Biochemist: The target is the pentatricopeptide-repeat region of a PRORP domain-containing protein from the NPAAA clade.

Target sequence: MGHVIWDEMHQKGCCPDENSYAVLIGGLIRQDRSGDACRYLEEMLEKGMKAPQLDYNKFASDISKTGNTFILEELARKMNFVGKFEESNILASWVVMMKKNAKRREPTKSASQFI

Starting Fv, numbered sequentially along each chain (H: heavy, L: light): VH: QVQLVQSGAELKKPGSSVKVSCKASGYTFTSSLMNWVKQAPGQGLEWIGRIHPKNGNTHYNQDFKDKATLTVDKSTNTAYMELSSLRSEDTAVYYCAREDPTGFDDWGQGTLVTVSS VL: DIQMTQSPSTLSASVGDRVTITCKASENISLELSWYQQKPGKAPKLLIYGADKLHTGVPSRFSGSGSGTDFTLTISSLQPDDFATYYCGQDFLSPITFGQGTKVEVK

Structural biologist: Every structure and binding effect here is computed rather than measured.

Biochemist: Would skipping H:N57G, H:T58S and H:D100S mean missing a better binder?

Structural biologist: No, predicted binding falls sharply, with no reliable pose. H:Asn57 in CDR-H2 hydrogen-bonds to the target's Gly83 backbone and touches Phe85, so losing that side chain may matter. The other two are peripheral.

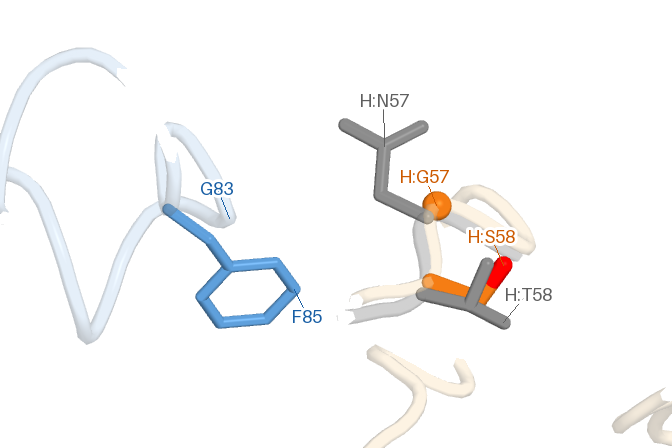
H:N57G and H:T58S near target Gly83 and Phe85, with old side chains gray, new ones orange and target residues blue. Each close-up shows one of several predicted models, with close polar atoms joined by dashes; only those that persist from model to model count as bonds in the text.

Biochemist: Do H:L33S and H:T58F push affinity up or down?

Structural biologist: Neither, in the prediction. H:Leu33 in CDR-H1 rests against target Phe81 and Phe85; serine keeps only Phe85, and H:Phe58 hardly reaches it. H:Glu99 loses Phe81, while H:His59 gains Asn89, perhaps compensating.

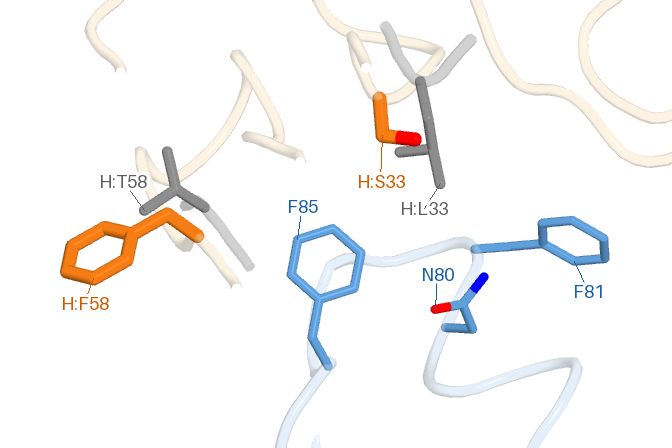
H:L33S and H:T58F near target Asn80, Phe81 and Phe85.

Biochemist: If I introduce H:P101T and L:F92K, does binding go down?

Structural biologist: Yes, steeply, and the modelled pose becomes uncertain. H:Pro101 in CDR-H3 contacts target Phe81; L:Phe92 in CDR-L3 covers Glu73, Val95 and Val96. Polar replacements may suit these largely greasy surfaces poorly.

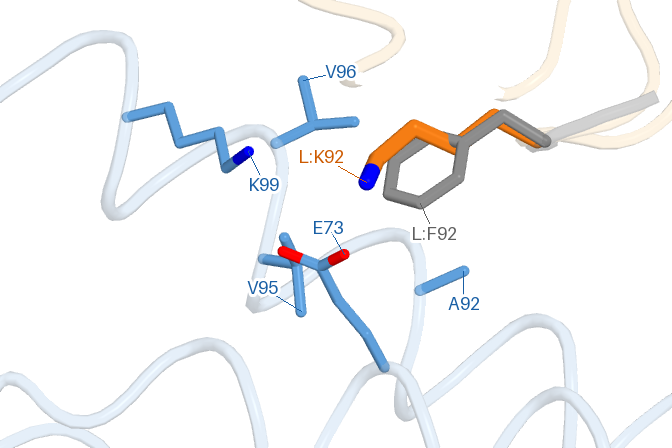
L:F92K overlaid on the earlier pose, near target Glu73, Val95 and Val96.

Biochemist: Should I worry about L:E32D with L:L93T?

Structural biologist: Yes, predicted binding is far worse, without a dependable pose. L:Glu32 in CDR-L1 forms a salt bridge with target Arg77, and L:Leu93 lies against Ala92 and Ser93. Both replacements are shorter and might not reach.

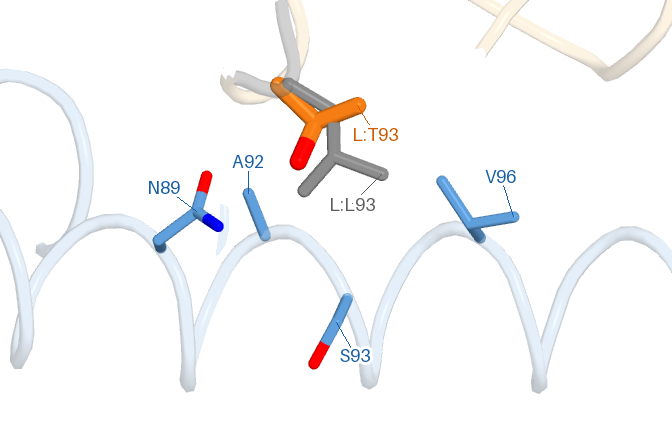
L:L93T overlaid on the earlier pose, near target Ala92 and Ser93.

Biochemist: Briefly: H:L33R plus L:F92P, and binding?

Structural biologist: Severely impaired in the model, with no convincing pose. Arginine puts charge beside the target's two phenylalanines, and proline constrains CDR-L3 while removing the ring against Val95 and Val96. Either could be responsible.

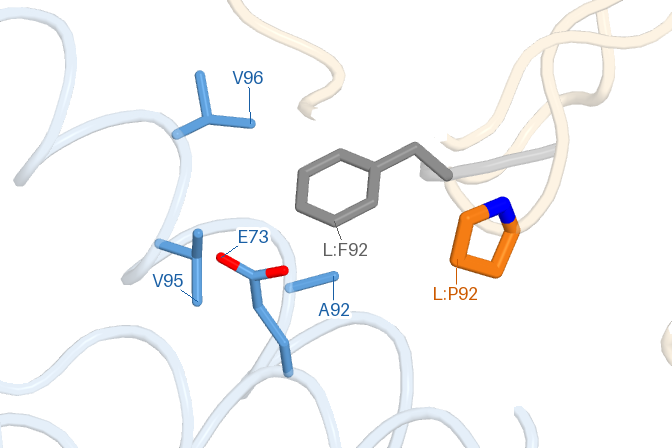
L:F92P overlaid on the earlier pose, near target Val95 and Val96.

Biochemist: I'm tempted to drop H:H52Y with L:E32F. Would I miss something?

Structural biologist: Yes, predicted binding improves, making this the current lead. H:Tyr52 loses histidine's hydrogen bond to the target's Phe81 backbone but still covers Val82, Gly83 and Phe85. L:Phe32 trades the salt bridge for packing against Glu73 and Arg77. Arg77 now pairs with L:Asp91 and hydrogen-bonds to the H:Pro101 backbone, which may offset that loss. L:Asn28 also gains a hydrogen bond to Lys99.

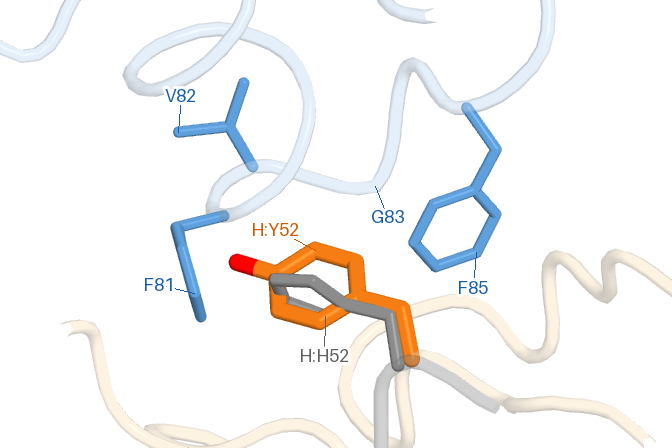
H:H52Y near target Phe81, Val82, Gly83 and Phe85.

Biochemist: On that background, which way do H:N55E, L:H55Y and L:F92L move affinity?

Structural biologist: Up, by prediction, so all three join the current lead. H:Glu55 grazes target Lys50, where asparagine had no stable contact; L:55 has none before or after. L:Leu92 exchanges Glu73, Val95 and Val96 for Ala92, and L:Asn28 loses its hydrogen bond. These contacts don't readily explain the gain.

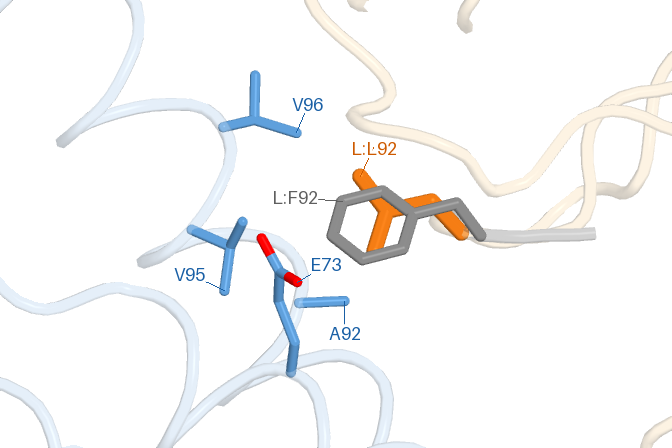
L:F92L near target Glu73, Ala92, Val95 and Val96.

Biochemist: So with H:E55F, H:D100P and H:P101V, does binding go down?

Structural biologist: Yes, it's predicted to drop, although the contacts are unchanged. H:Val101 retains target Phe81 and the backbone bond to Arg77, and the other two remain marginal. Moving the proline might strain CDR-H3.

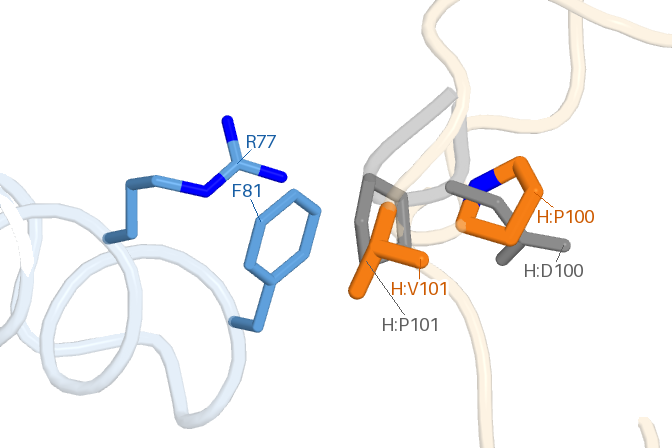
H:P101V and H:D100P near target Arg77 and Phe81.

Biochemist: Might H:Y52N, H:E55M and L:L93F wreck binding?

Structural biologist: Yes, the prediction is much worse, with no trustworthy pose. Asparagine removes the ring over target Val82, Gly83 and Phe85, methionine removes the charge near Lys50, and phenylalanine may crowd Ala92 and Ser93.

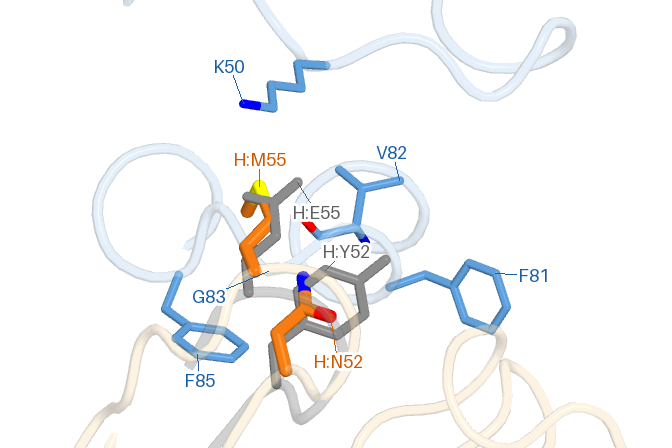
H:Y52N and H:E55M near target Lys50, Val82, Gly83 and Phe85.

Biochemist: What about H:N57D with L:F32L?

Structural biologist: Little predicted effect, so the current lead stays. H:Asp57 swaps the hydrogen bond to target Gly83 for packing on Gly83 and Phe85. L:Leu32 still meets Glu73 and Arg77, suggesting a ring is optional there. L:Leu92 loses Ala92.

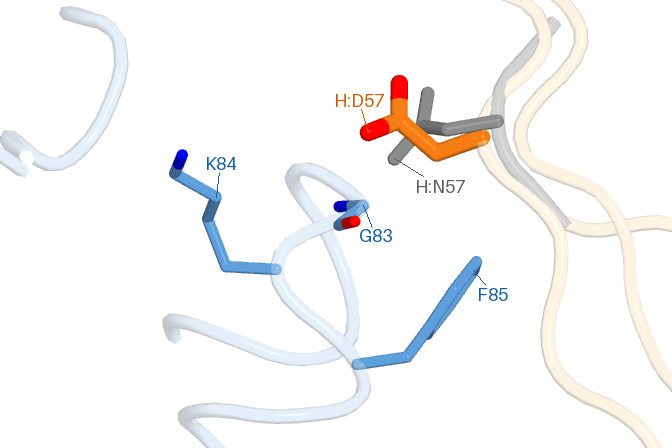
H:N57D near target Gly83, Lys84 and Phe85.

Biochemist: Would leaving out H:Y52F with L:S94M cost me a better binder?

Structural biologist: No, predicted binding is similar. H:Phe52 keeps tyrosine's contacts, so the hydroxyl looks dispensable. L:Met94 preserves the backbone hydrogen bond to target Asn89 and adds packing against Phe85 and Asn89, without evident benefit.

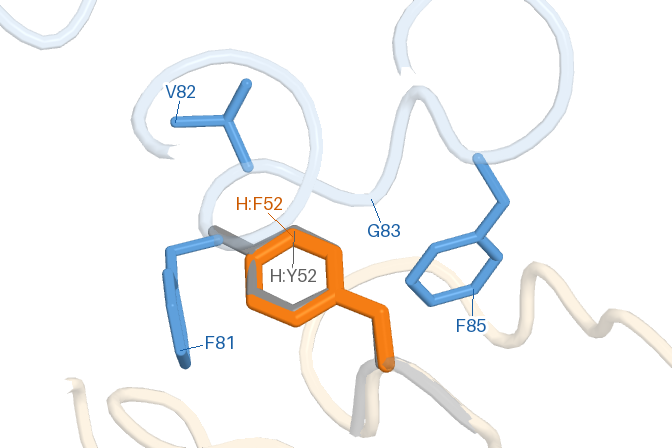
H:Y52F near target Val82, Gly83 and Phe85.

Biochemist: Your opinion on L:L92V with L:L93T: up or down?

Structural biologist: Far down in the model, which finds no secure pose. Both leucines contact target Ala92, and L:Leu93 also Ser93. Shorter, beta-branched side chains may fit that helix poorly.

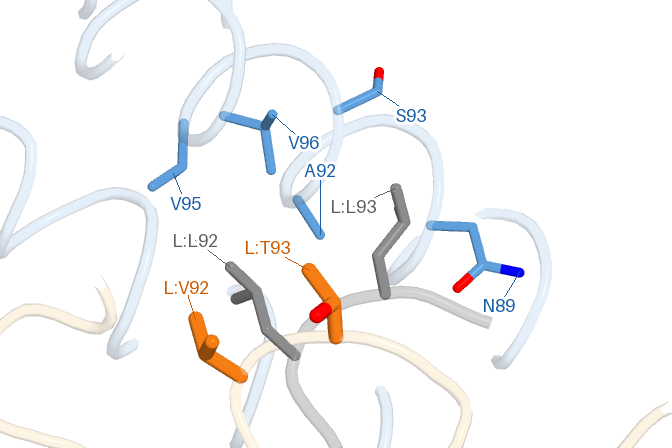
L:L93T and L:L92V near target Ala92 and Ser93.

Biochemist: If I add H:L33Y, H:Y52H and H:E99F, do I lose binding?

Structural biologist: Predicted binding plunges, and the pose is unresolved. H:Leu33 touches target Asn80, Phe81 and Phe85, and H:Glu99 touches Phe81, so two new rings may overcrowd that patch. H:52 simply reverts to its starting histidine.

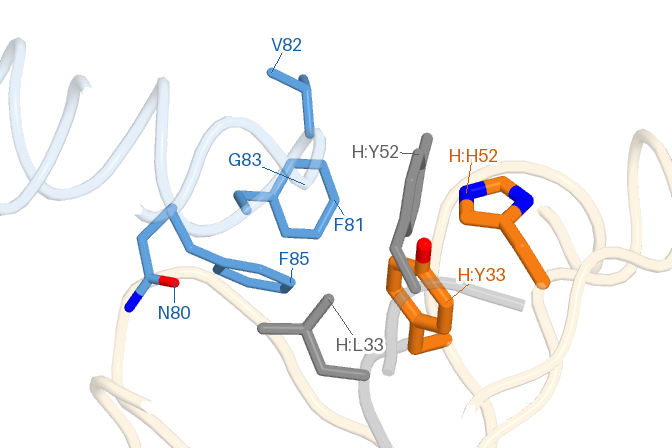
H:L33Y and H:Y52H near target Asn80, Phe81, Val82 and Phe85.

Biochemist: Should H:P101V with L:E27Y worry me?

Structural biologist: Yes, binding is predicted to worsen. L:Tyr27 touches target Val96 and Lys100 but forfeits glutamate's salt bridge to Lys100. H:Val101 keeps Phe81 but loses the Arg77 bond. Either loss could outweigh H:Glu99's new hydrogen bond to Asn80.

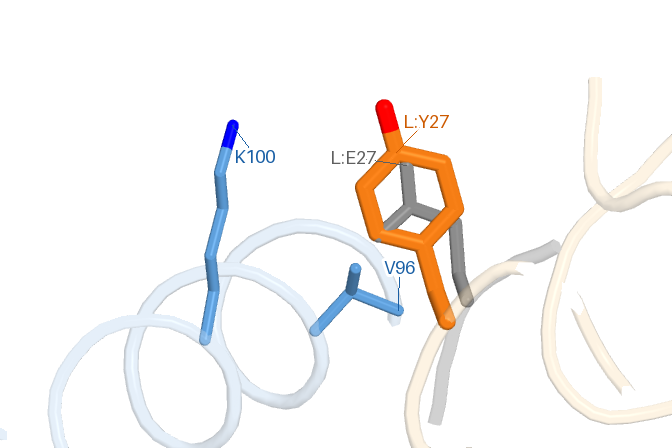
L:E27Y near target Val96 and Lys100.

Biochemist: Briefly: H:R50K and H:D100A?

Structural biologist: Essentially no predicted change. H:Lys50 in CDR-H2, also long and positive, reproduces arginine's hydrogen bond to target Asn80 and its Phe85 contact. H:100 only brushes Phe81 either way, and H:Glu99 gains a bond to Asn80.

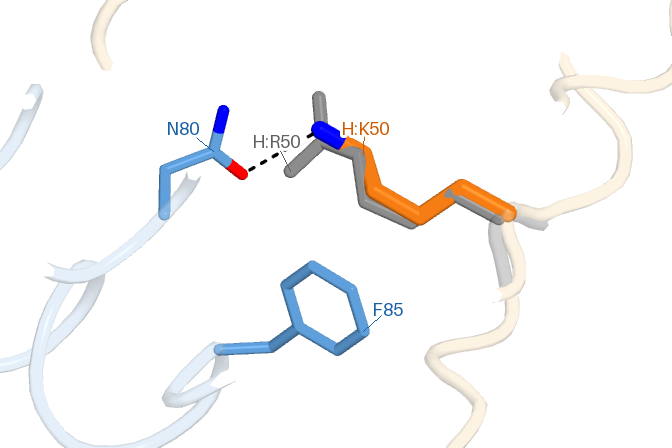
H:R50K near target Asn80 and Phe85.

Biochemist: Can I drop H:T58I, H:P101D and L:L92N without missing an improvement?

Structural biologist: You can; predicted binding declines drastically, leaving no credible pose. H:58 is peripheral, but aspartate beside target Phe81 and asparagine beside Ala92 both replace nonpolar packing, probably at a cost.

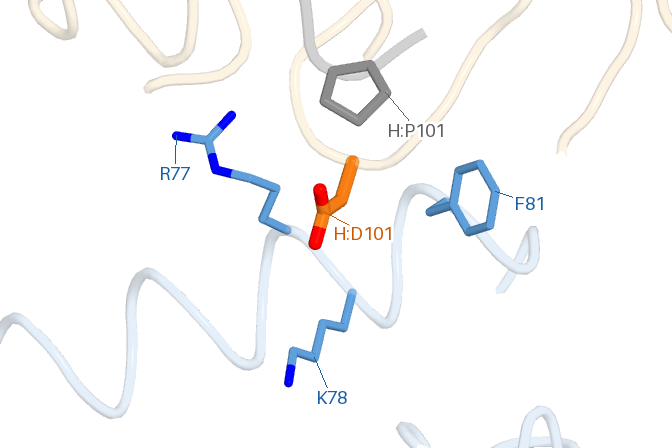
H:P101D near target Arg77, Lys78 and Phe81.

Biochemist: Do H:L33G and H:P101S raise or lower affinity?

Structural biologist: They lower it greatly in the prediction, and no pose is dependable. Both original residues contact target Phe81, so shrinking them together may leave its ring uncovered and loosen the loops.

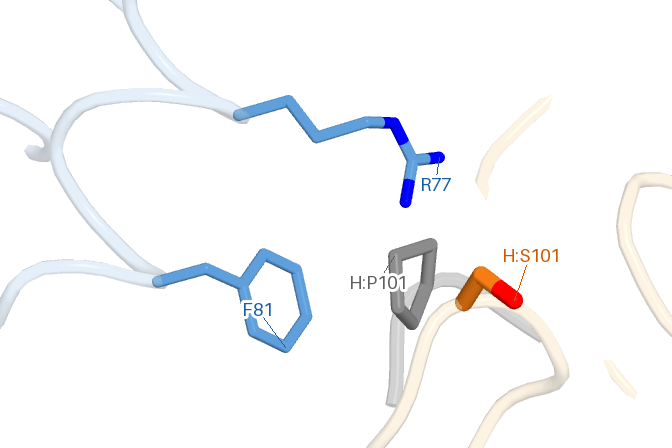
H:P101S overlaid on the earlier pose, near target Arg77 and Phe81.

Biochemist: And with L:N28W and L:L92V, does binding go down?

Structural biologist: Yes, heavily, as modelled. L:Trp28 keeps target Lys99 and adds Lys103, and L:Leu93 gains Val96, but L:Val92 scarcely reaches Ala92. Valine here features in two poor rounds, making it suspect, though it never appears alone.

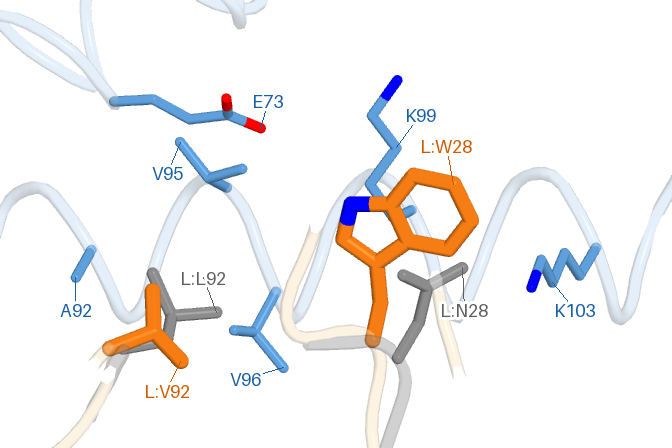
L:N28W and L:L92V near target Ala92, Lys99 and Lys103.

Biochemist: Which design comes out best overall?

Structural biologist: The round seven lead, carrying H:H52Y, H:N55E, L:E32F, L:H55Y and L:F92L. It has a confidently modelled interface and is predicted to bind far better than the start.

Its sequence: VH: QVQLVQSGAELKKPGSSVKVSCKASGYTFTSSLMNWVKQAPGQGLEWIGRIYPKEGNTHYNQDFKDKATLTVDKSTNTAYMELSSLRSEDTAVYYCAREDPTGFDDWGQGTLVTVSS VL: DIQMTQSPSTLSASVGDRVTITCKASENISLFLSWYQQKPGKAPKLLIYGADKLYTGVPSRFSGSGSGTDFTLTISSLQPDDFATYYCGQDLLSPITFGQGTKVEVK

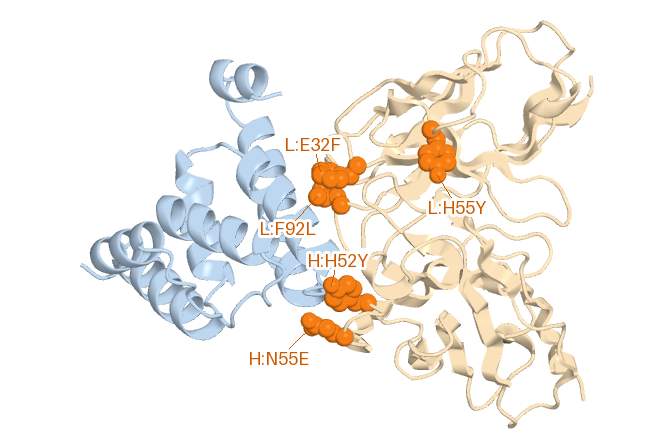
The whole final complex, with the target pale blue, the binder pale orange and side chains changed from the start as orange spheres.

Biochemist: So what does this target want?

Structural biologist: Mutations come in groups, so individual preferences are inferences. Around target Asn80 to Phe85, the predictions favor leucine at H:33 (serine is tolerated), proline at H:101, tyrosine or phenylalanine at H:52, arginine or lysine at H:50, and asparagine or aspartate at H:57.

On the light chain, they favor phenylalanine or leucine at L:32 against Glu73 and Arg77, leucines at L:92 and L:93 against Ala92, and glutamate at L:27 opposite Lys100. L:94 binds Asn89 through its backbone and accepts serine or methionine.

They disfavor replacing H:Pro101, crowding Phe81 with bulky residues, and putting polar or beta-branched side chains at L:92 or L:93.